Engineer: A binder has to repay the cost of stripping water from a protein surface by matching its shape, greasy patches and charges. Here that surface is a mostly helical site on a CZB domain-containing protein from Nautiliaceae.

The target is: MAIESKDDVDEVSAMIEGFRDKSLENKKYVDLASLRLLMDLAKLSHLIYKLNTHDSIIEEKEIPLTKDNECEFGRWLLMQDTVNKIGCYPEYKQIKDTLHKKIHALTNRALECIPEHSCINQKDKIIEIFKEIEHVSESLEKTMDILFEKYSEKPCNT

The starting minibinder, 73 residues long, is: MDLEELYDKLEKKVRKYFIKWLEAKLDNDDDDKDKDKRRKKANEYYKKYKAMKELAFELAEFMRSKLEKLKKR

Predicted starting complex, target first:
Amino acid sequence: MAIESKDDVDEVSAMIEGFRDKSLENKKYVDLASLRLLMDLAKLSHLIYKLNTHDSIIEEKEIPLTKDNECEFGRWLLMQDTVNKIGCYPEYKQIKDTLHKKIHALTNRALECIPEHSCINQKDKIIEIFKEIEHVSESLEKTMDILFEKYSEKPCNT
Amino acid sequence: MDLEELYDKLEKKVRKYFIKWLEAKLDNDDDDKDKDKRRKKANEYYKKYKAMKELAFELAEFMRSKLEKLKKR
């Protein structure tokens, strides 16, 4: 009698744990898909930022402001939800404090030709700057991929 | 083709056509026999650059729509 009741409790307990494990697995998949999509959109917003920089040089004038007084990528990095999810990894600080800032600094140097209308005369400087922007962008993208892999293995809250 | 591969191809083409445009516009070689050829080349690269730029905006809109649908779940 007691043994039979223990067998039923053990069976139901195993079912409950199986359900809990499946629910946690589903939440993990949704969280990973959401973060991957947000990171892909952040990479794409970075490309659009570079396109605006290209256009500014082509036109030799600043493109009138739209939404990029404050970079969309930079705003995403500073969201509390982002910090909660990925702020514990050293790669987050490297992205926020070094790589992203360096891209903005290089971009500002490339735009220095615009007030003087001298972008054609500064071709070697501008080409060199964009080669460095590409190098830093590649490092940024690789660092974001490492960060995503770390998140998928061990989220910050575990 | 996945999204990361598409992003990589798109980014490379945008960069390629911008640099080629800049080289064509900034090439002041006086022994260049055909200034009209340089101008045509720059215009060609500018058109290709603009096409890739439009595709980047379309991809961004698609991504934002997908993210919006994910939030509604």

Analyst: Every structure and binding outcome here comes from computation, with nothing measured. Each trial mutates the parent, meaning the best binder so far, and is compared with it.

Engineer: What happens with W21A and L26F?

Analyst: Predicted binding is reduced, so the parent stays. In the binder's loop, F26 gains packing against target E60, C119, I120 and K123, but in helix 1, alanine nearly loses tryptophan's contact with target I58. That loss may outweigh the gain.

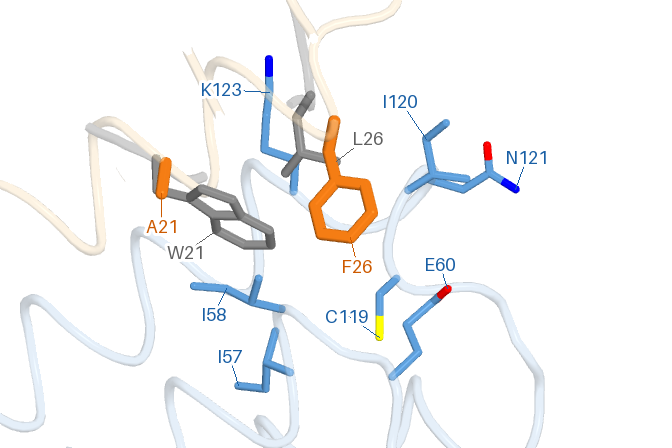
W21A and L26F near target I58, E60, C119, I120 and K123, with old side chains gray, new ones orange and target residues blue. Each close-up shows one of several predicted models, with close polar atoms joined by dashes; a bond that most other predictions lack is treated as absent in the text.

Engineer: And W21V with A56E?

Analyst: Predicted binding is greatly reduced. No reliable pose emerges, so the new contacts are unknown. Binder A56, in helix 2, lies near target L44, L47, I48 and L51, where burying a carboxylate would plausibly be costly.

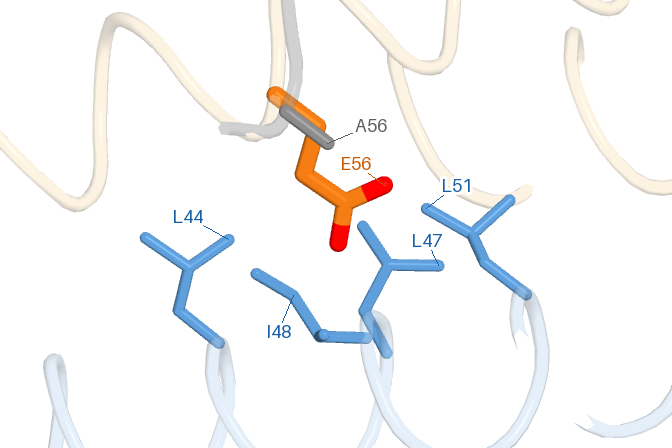
A56E laid onto the parent's pose beside target L44, L47, I48 and L51.

Engineer: What about F18V and K25L?

Analyst: Again predicted binding is sharply reduced, with no dependable pose. Binder F18 nestles against target H54, I57, I58 and F130, whereas K25 only grazes target I120. Losing the ring is the likelier cause, though the mutations are not separated.

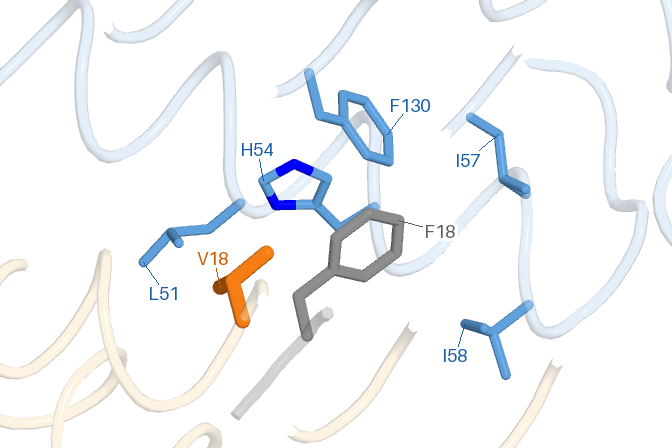
F18V among target L51, H54, I57, I58 and F130.

Engineer: Does R73Q, at the binder's tail, matter?

Analyst: Predicted binding is improved, and this becomes the parent. Neither arginine nor glutamine keeps a stable contact with the target, so the contacts do not explain the gain.

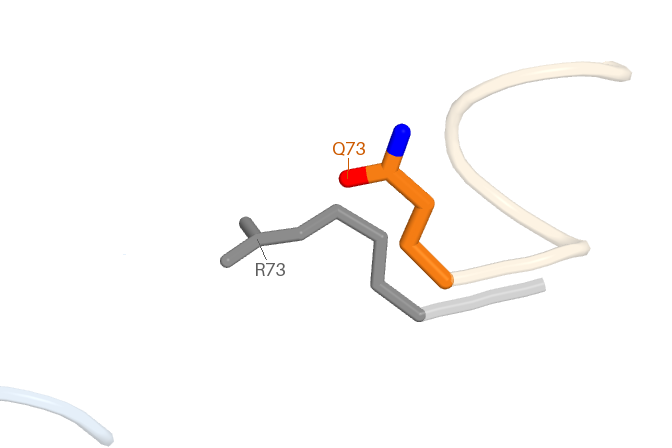
R73Q, with no target residue close enough to draw.

Engineer: How do F18L, L22M and F57D fare?

Analyst: They greatly reduce predicted binding. Leucine keeps only target H54 from F18's partners, and binder residue 22 leaves target K123, I126 and I127 for H54. In helix 2, aspartate hardly reaches target I48, where F57 rested. Any of these hydrophobic losses could contribute.

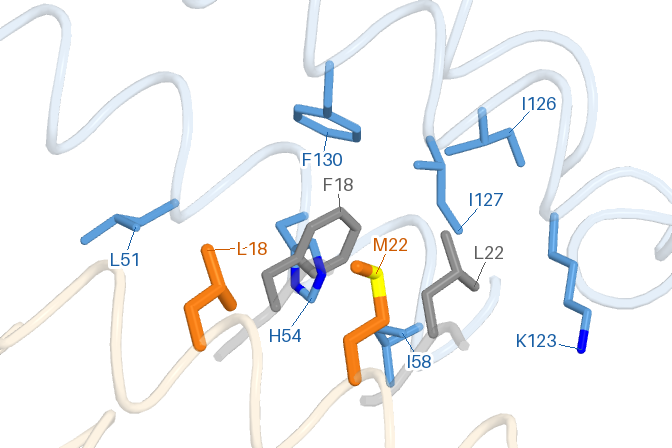
F18L and L22M near target H54, I58, K123, I126, I127 and F130.

Engineer: What of Y7E, Y17L and L22I, all in helix 1?

Analyst: Predicted binding is strongly reduced. Binder Y7 lies against target K43, L44, L47 and E141, hydrogen bonding to E141 and the K43 backbone. Glutamate gives that up and sits by the like-charged target D40. Binder position 17 has no lasting contact and I22 keeps leucine's partners, so Y7E is the main suspect.

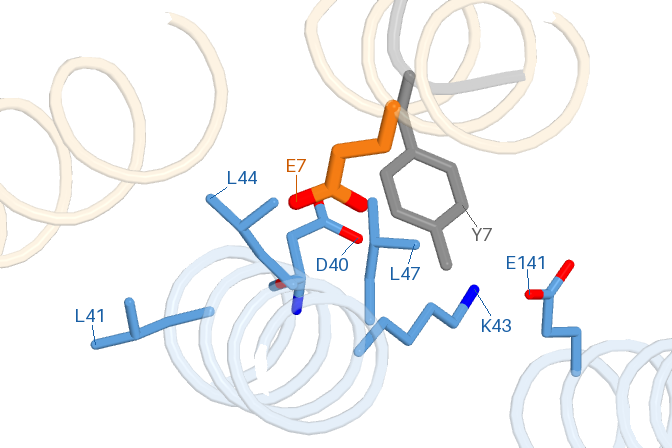
Y7E near target D40, K43, L44, L47 and E141.

Engineer: And F18M alone?

Analyst: It reduces predicted binding. Methionine retains target H54 and F130 and adds L51, but lets go of I57 and I58. A flexible chain apparently cannot cover this patch as a broad ring does.

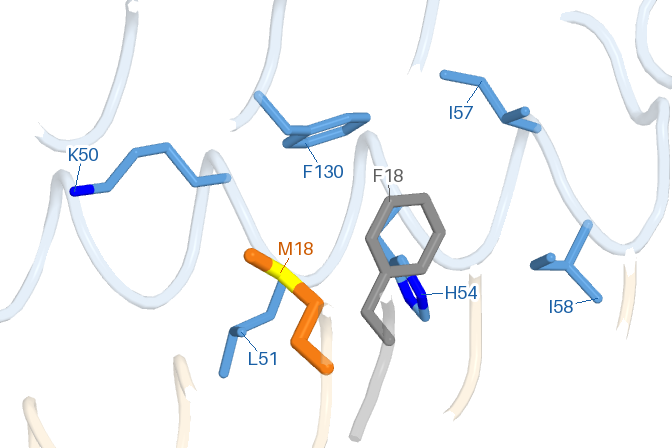
F18M beside target L51, H54, I57, I58 and F130.

Engineer: What does F18I do?

Analyst: Predicted binding is greatly reduced. Isoleucine meets only target L51 and H54, the pose shifts, and binder L22 loses target K123 and I126. Hydrophobicity alone seems insufficient without the ring's shape and reach.

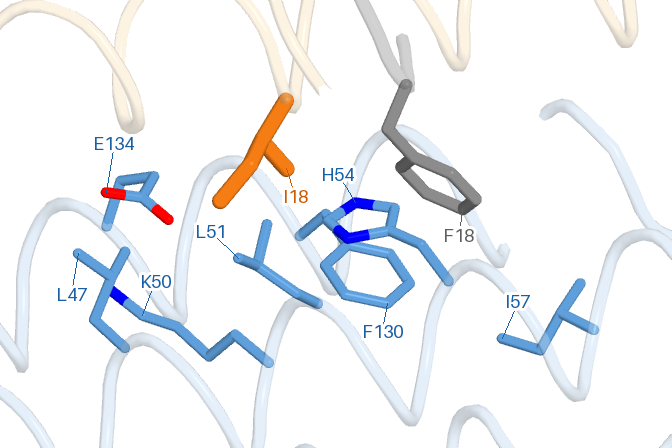
F18I near target L51, H54, I57 and F130.

Engineer: Suppose F18M comes with Y49P.

Analyst: The pair reduces predicted binding severely. Binder Y49 leans on target L51 and H54 and supplies hydrogen bonding, while proline merely brushes them and may distort helix 2. Since F18M alone is milder, Y49P probably adds its own penalty.

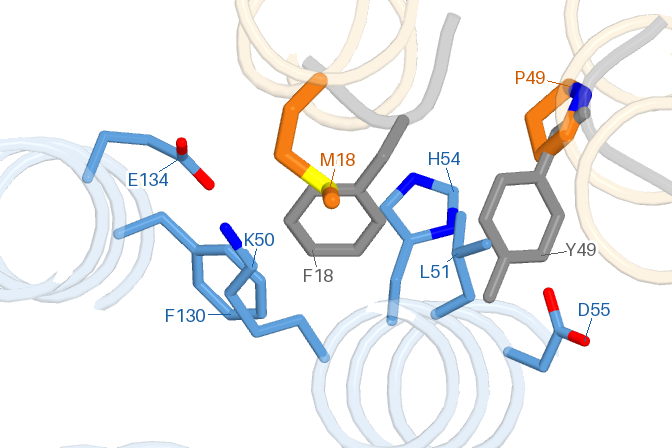
F18M and Y49P near target L51, H54, D55 and F130, with the parent laid onto the new pose.

Engineer: How about R15Y with L26F?

Analyst: Predicted binding is improved, and both carry forward. In helix 1, R15's salt bridge to target E134 gives way to tyrosine packing against F130, K131 and E134. Binder F26, like leucine, only skims target I120 here, so the tyrosine's broader contact is the likelier source.

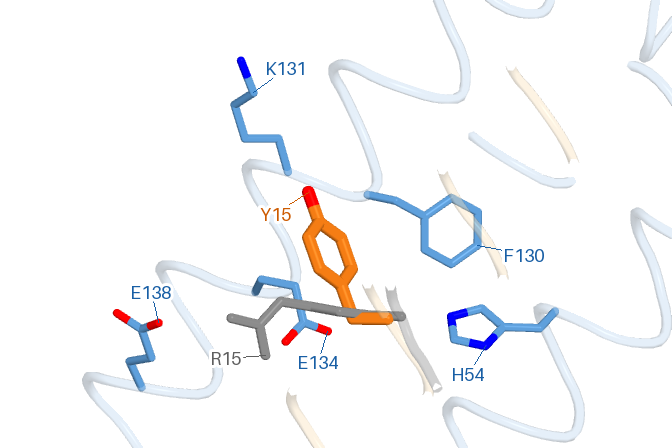
R15Y beside target F130, K131 and E134.

Engineer: And K12A, F18M and W21I together?

Analyst: Predicted binding is greatly reduced. Binder position 12 makes no stable contact, and I21 keeps target I58 while adding H54. However, M18 again loses target I57 and I58, and binder Y15 slips off target F130 and K131, suggesting that the neighboring rings work together.

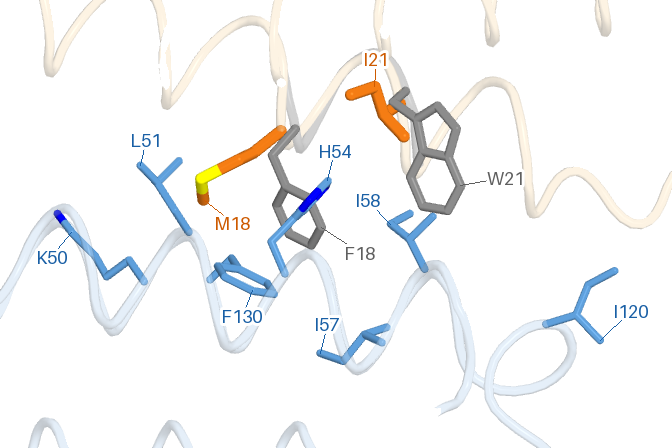
F18M and W21I near target H54, I57, I58 and F130.

Engineer: What comes of I19L, L55K and K66E?

Analyst: These reduce predicted binding. Leucine loosens I19's contact with target I127, and glutamate drops K66's contact with target L37. Binder position 55 has no steady partner either way, so lost packing on either helix may be responsible.

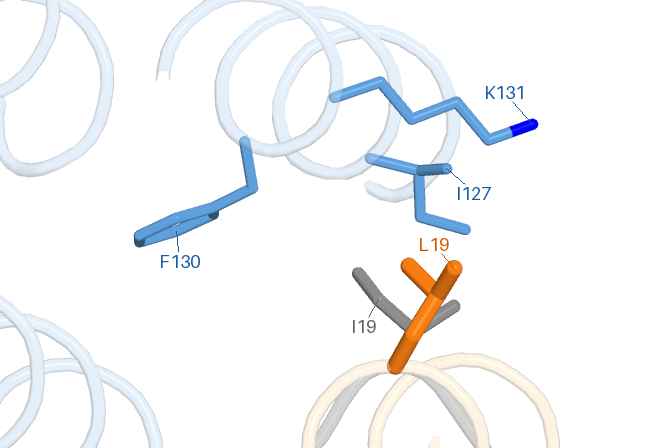
I19L near target I127, F130 and K131.

Engineer: What about K53Y and L67Y in helix 2?

Analyst: Predicted binding is sharply reduced. Binder residue 53 trades its salt bridge to target D55 for added packing against L44, L47 and I48, while residue 67 moves from target L38 to L37. The rings may fit poorly, but binder K50 picks up the salt bridge, so the contacts leave the size of the loss unexplained.

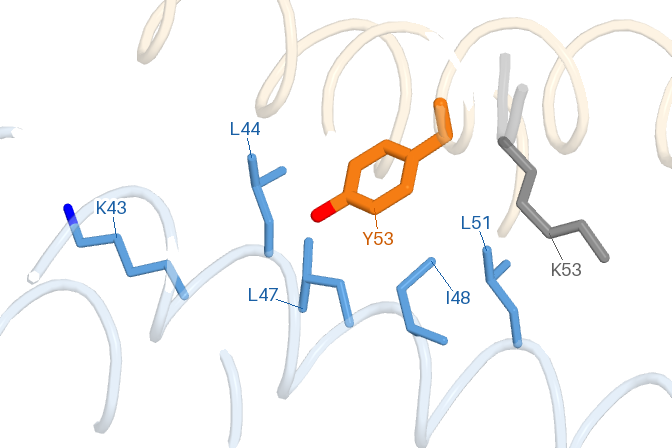
K53Y near target L44, L47, I48 and L51, with the parent laid onto the new pose.

Engineer: And W21I, A56V and M63A?

Analyst: They improve predicted binding and form the new parent. Valine settles against target L47, I48 and L51, which alanine scarcely reached. Binder I21 keeps target I58, and residue 63 switches from target L44 to L41. Binder F26 gains target E60 and C119, though L22 loses its packing. Filling the gap at 56 plausibly helps, but no trial isolates it.

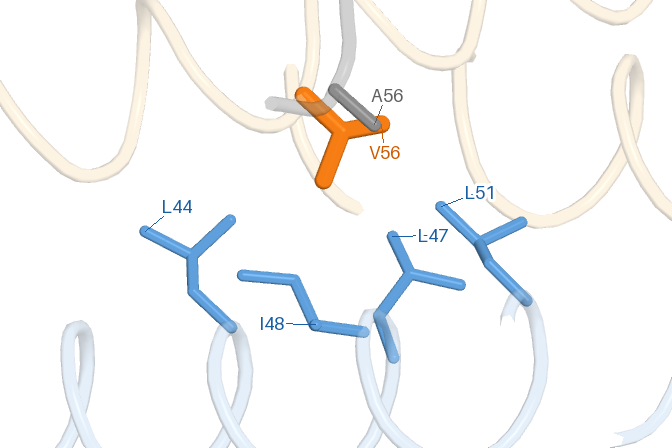
A56V beside target L44, L47, I48 and L51.

Engineer: What does N28D do in the loop?

Analyst: Predicted binding is essentially unchanged, and the parent stays. Either side chain only grazes target I120, so the added charge probably has little to act on.

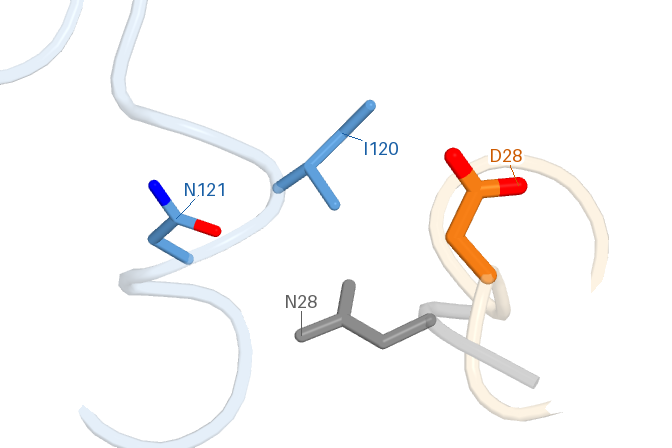
N28D near target I120 and N121.

Engineer: How do Y46H, L67G and L70W fare?

Analyst: Predicted binding is reduced. Histidine keeps target I58 but loses Y46's hydrogen bonds to target D55 and E59. Glycine gives up packing against target S34, L37 and L38, and tryptophan fails to hold target A33 and S34 as leucine did. Each loss could contribute.

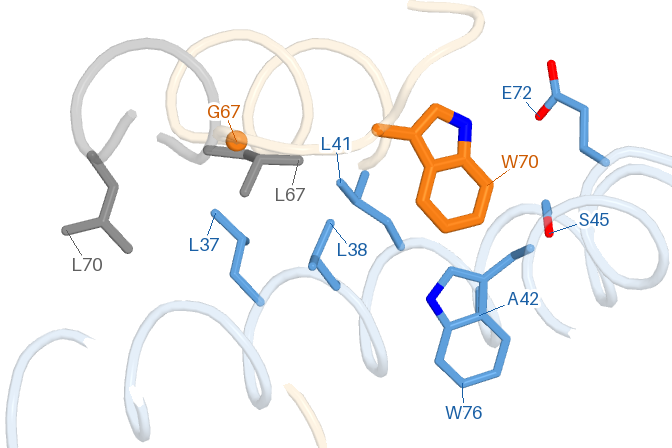
L67G and L70W with target L37, L38, L41 and W76, and the parent laid onto the new pose.

Engineer: And K25E, K53L and L59R?

Analyst: This trial also reduces predicted binding. The binder loses K25's hydrogen bond to the target I58 backbone, K53's salt bridge to target D55, and L59's contact with target L44. The pose shifts and binder Y7 leaves target E141, perhaps because those contacts held the helices in register.

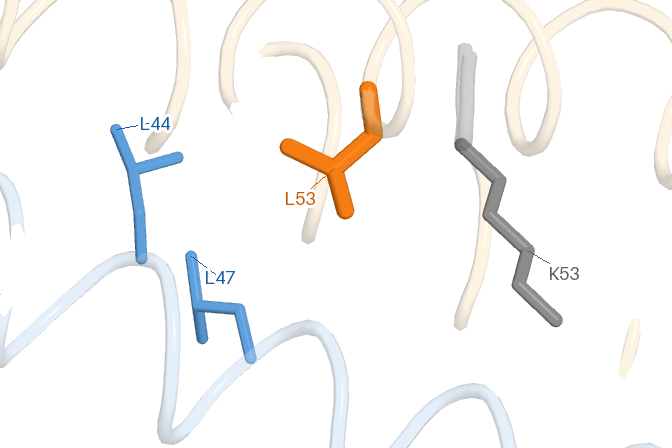
K53L near target L44 and L47, with the parent laid onto the new pose.

Engineer: Which design is best overall?

Analyst: The one carrying R15Y, W21I, L26F, A56V, M63A and R73Q. Its predicted binding is greatly improved over the start, and its interface is modelled with confidence.

Its sequence is: MDLEELYDKLEKKVYKYFIKILEAKFDNDDDDKDKDKRRKKANEYYKKYKAMKELVFELAEFARSKLEKLKKQ

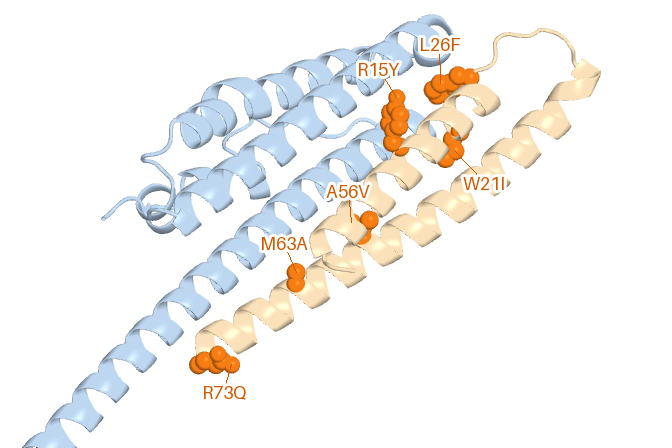
The final complex, with the target pale blue, the binder pale orange and side chains that differ from the start as orange spheres.

Engineer: So what does this target want from a binder?

Analyst: The predictions favor two helices covering a long hydrophobic strip, with polar contacts along its edges. The clearest preference is phenylalanine at binder position 18, spanning target H54, I57, I58 and F130.

The other preferences rest on combined mutations. They suggest binder tyrosines at 7, 46 and 49 for packing and hydrogen bonds, another at 15 against target F130, and lysine at 53 facing target D55. Compact hydrophobic residues suit binder positions 21 and 56, while I19, L59, L67 and L70 extend the packing.

The predictions disfavor aliphatic replacements for binder F18, charges at 7, 56, 57 or 59 beside the target's leucines and isoleucines, and proline or glycine on the contact face of helix 2.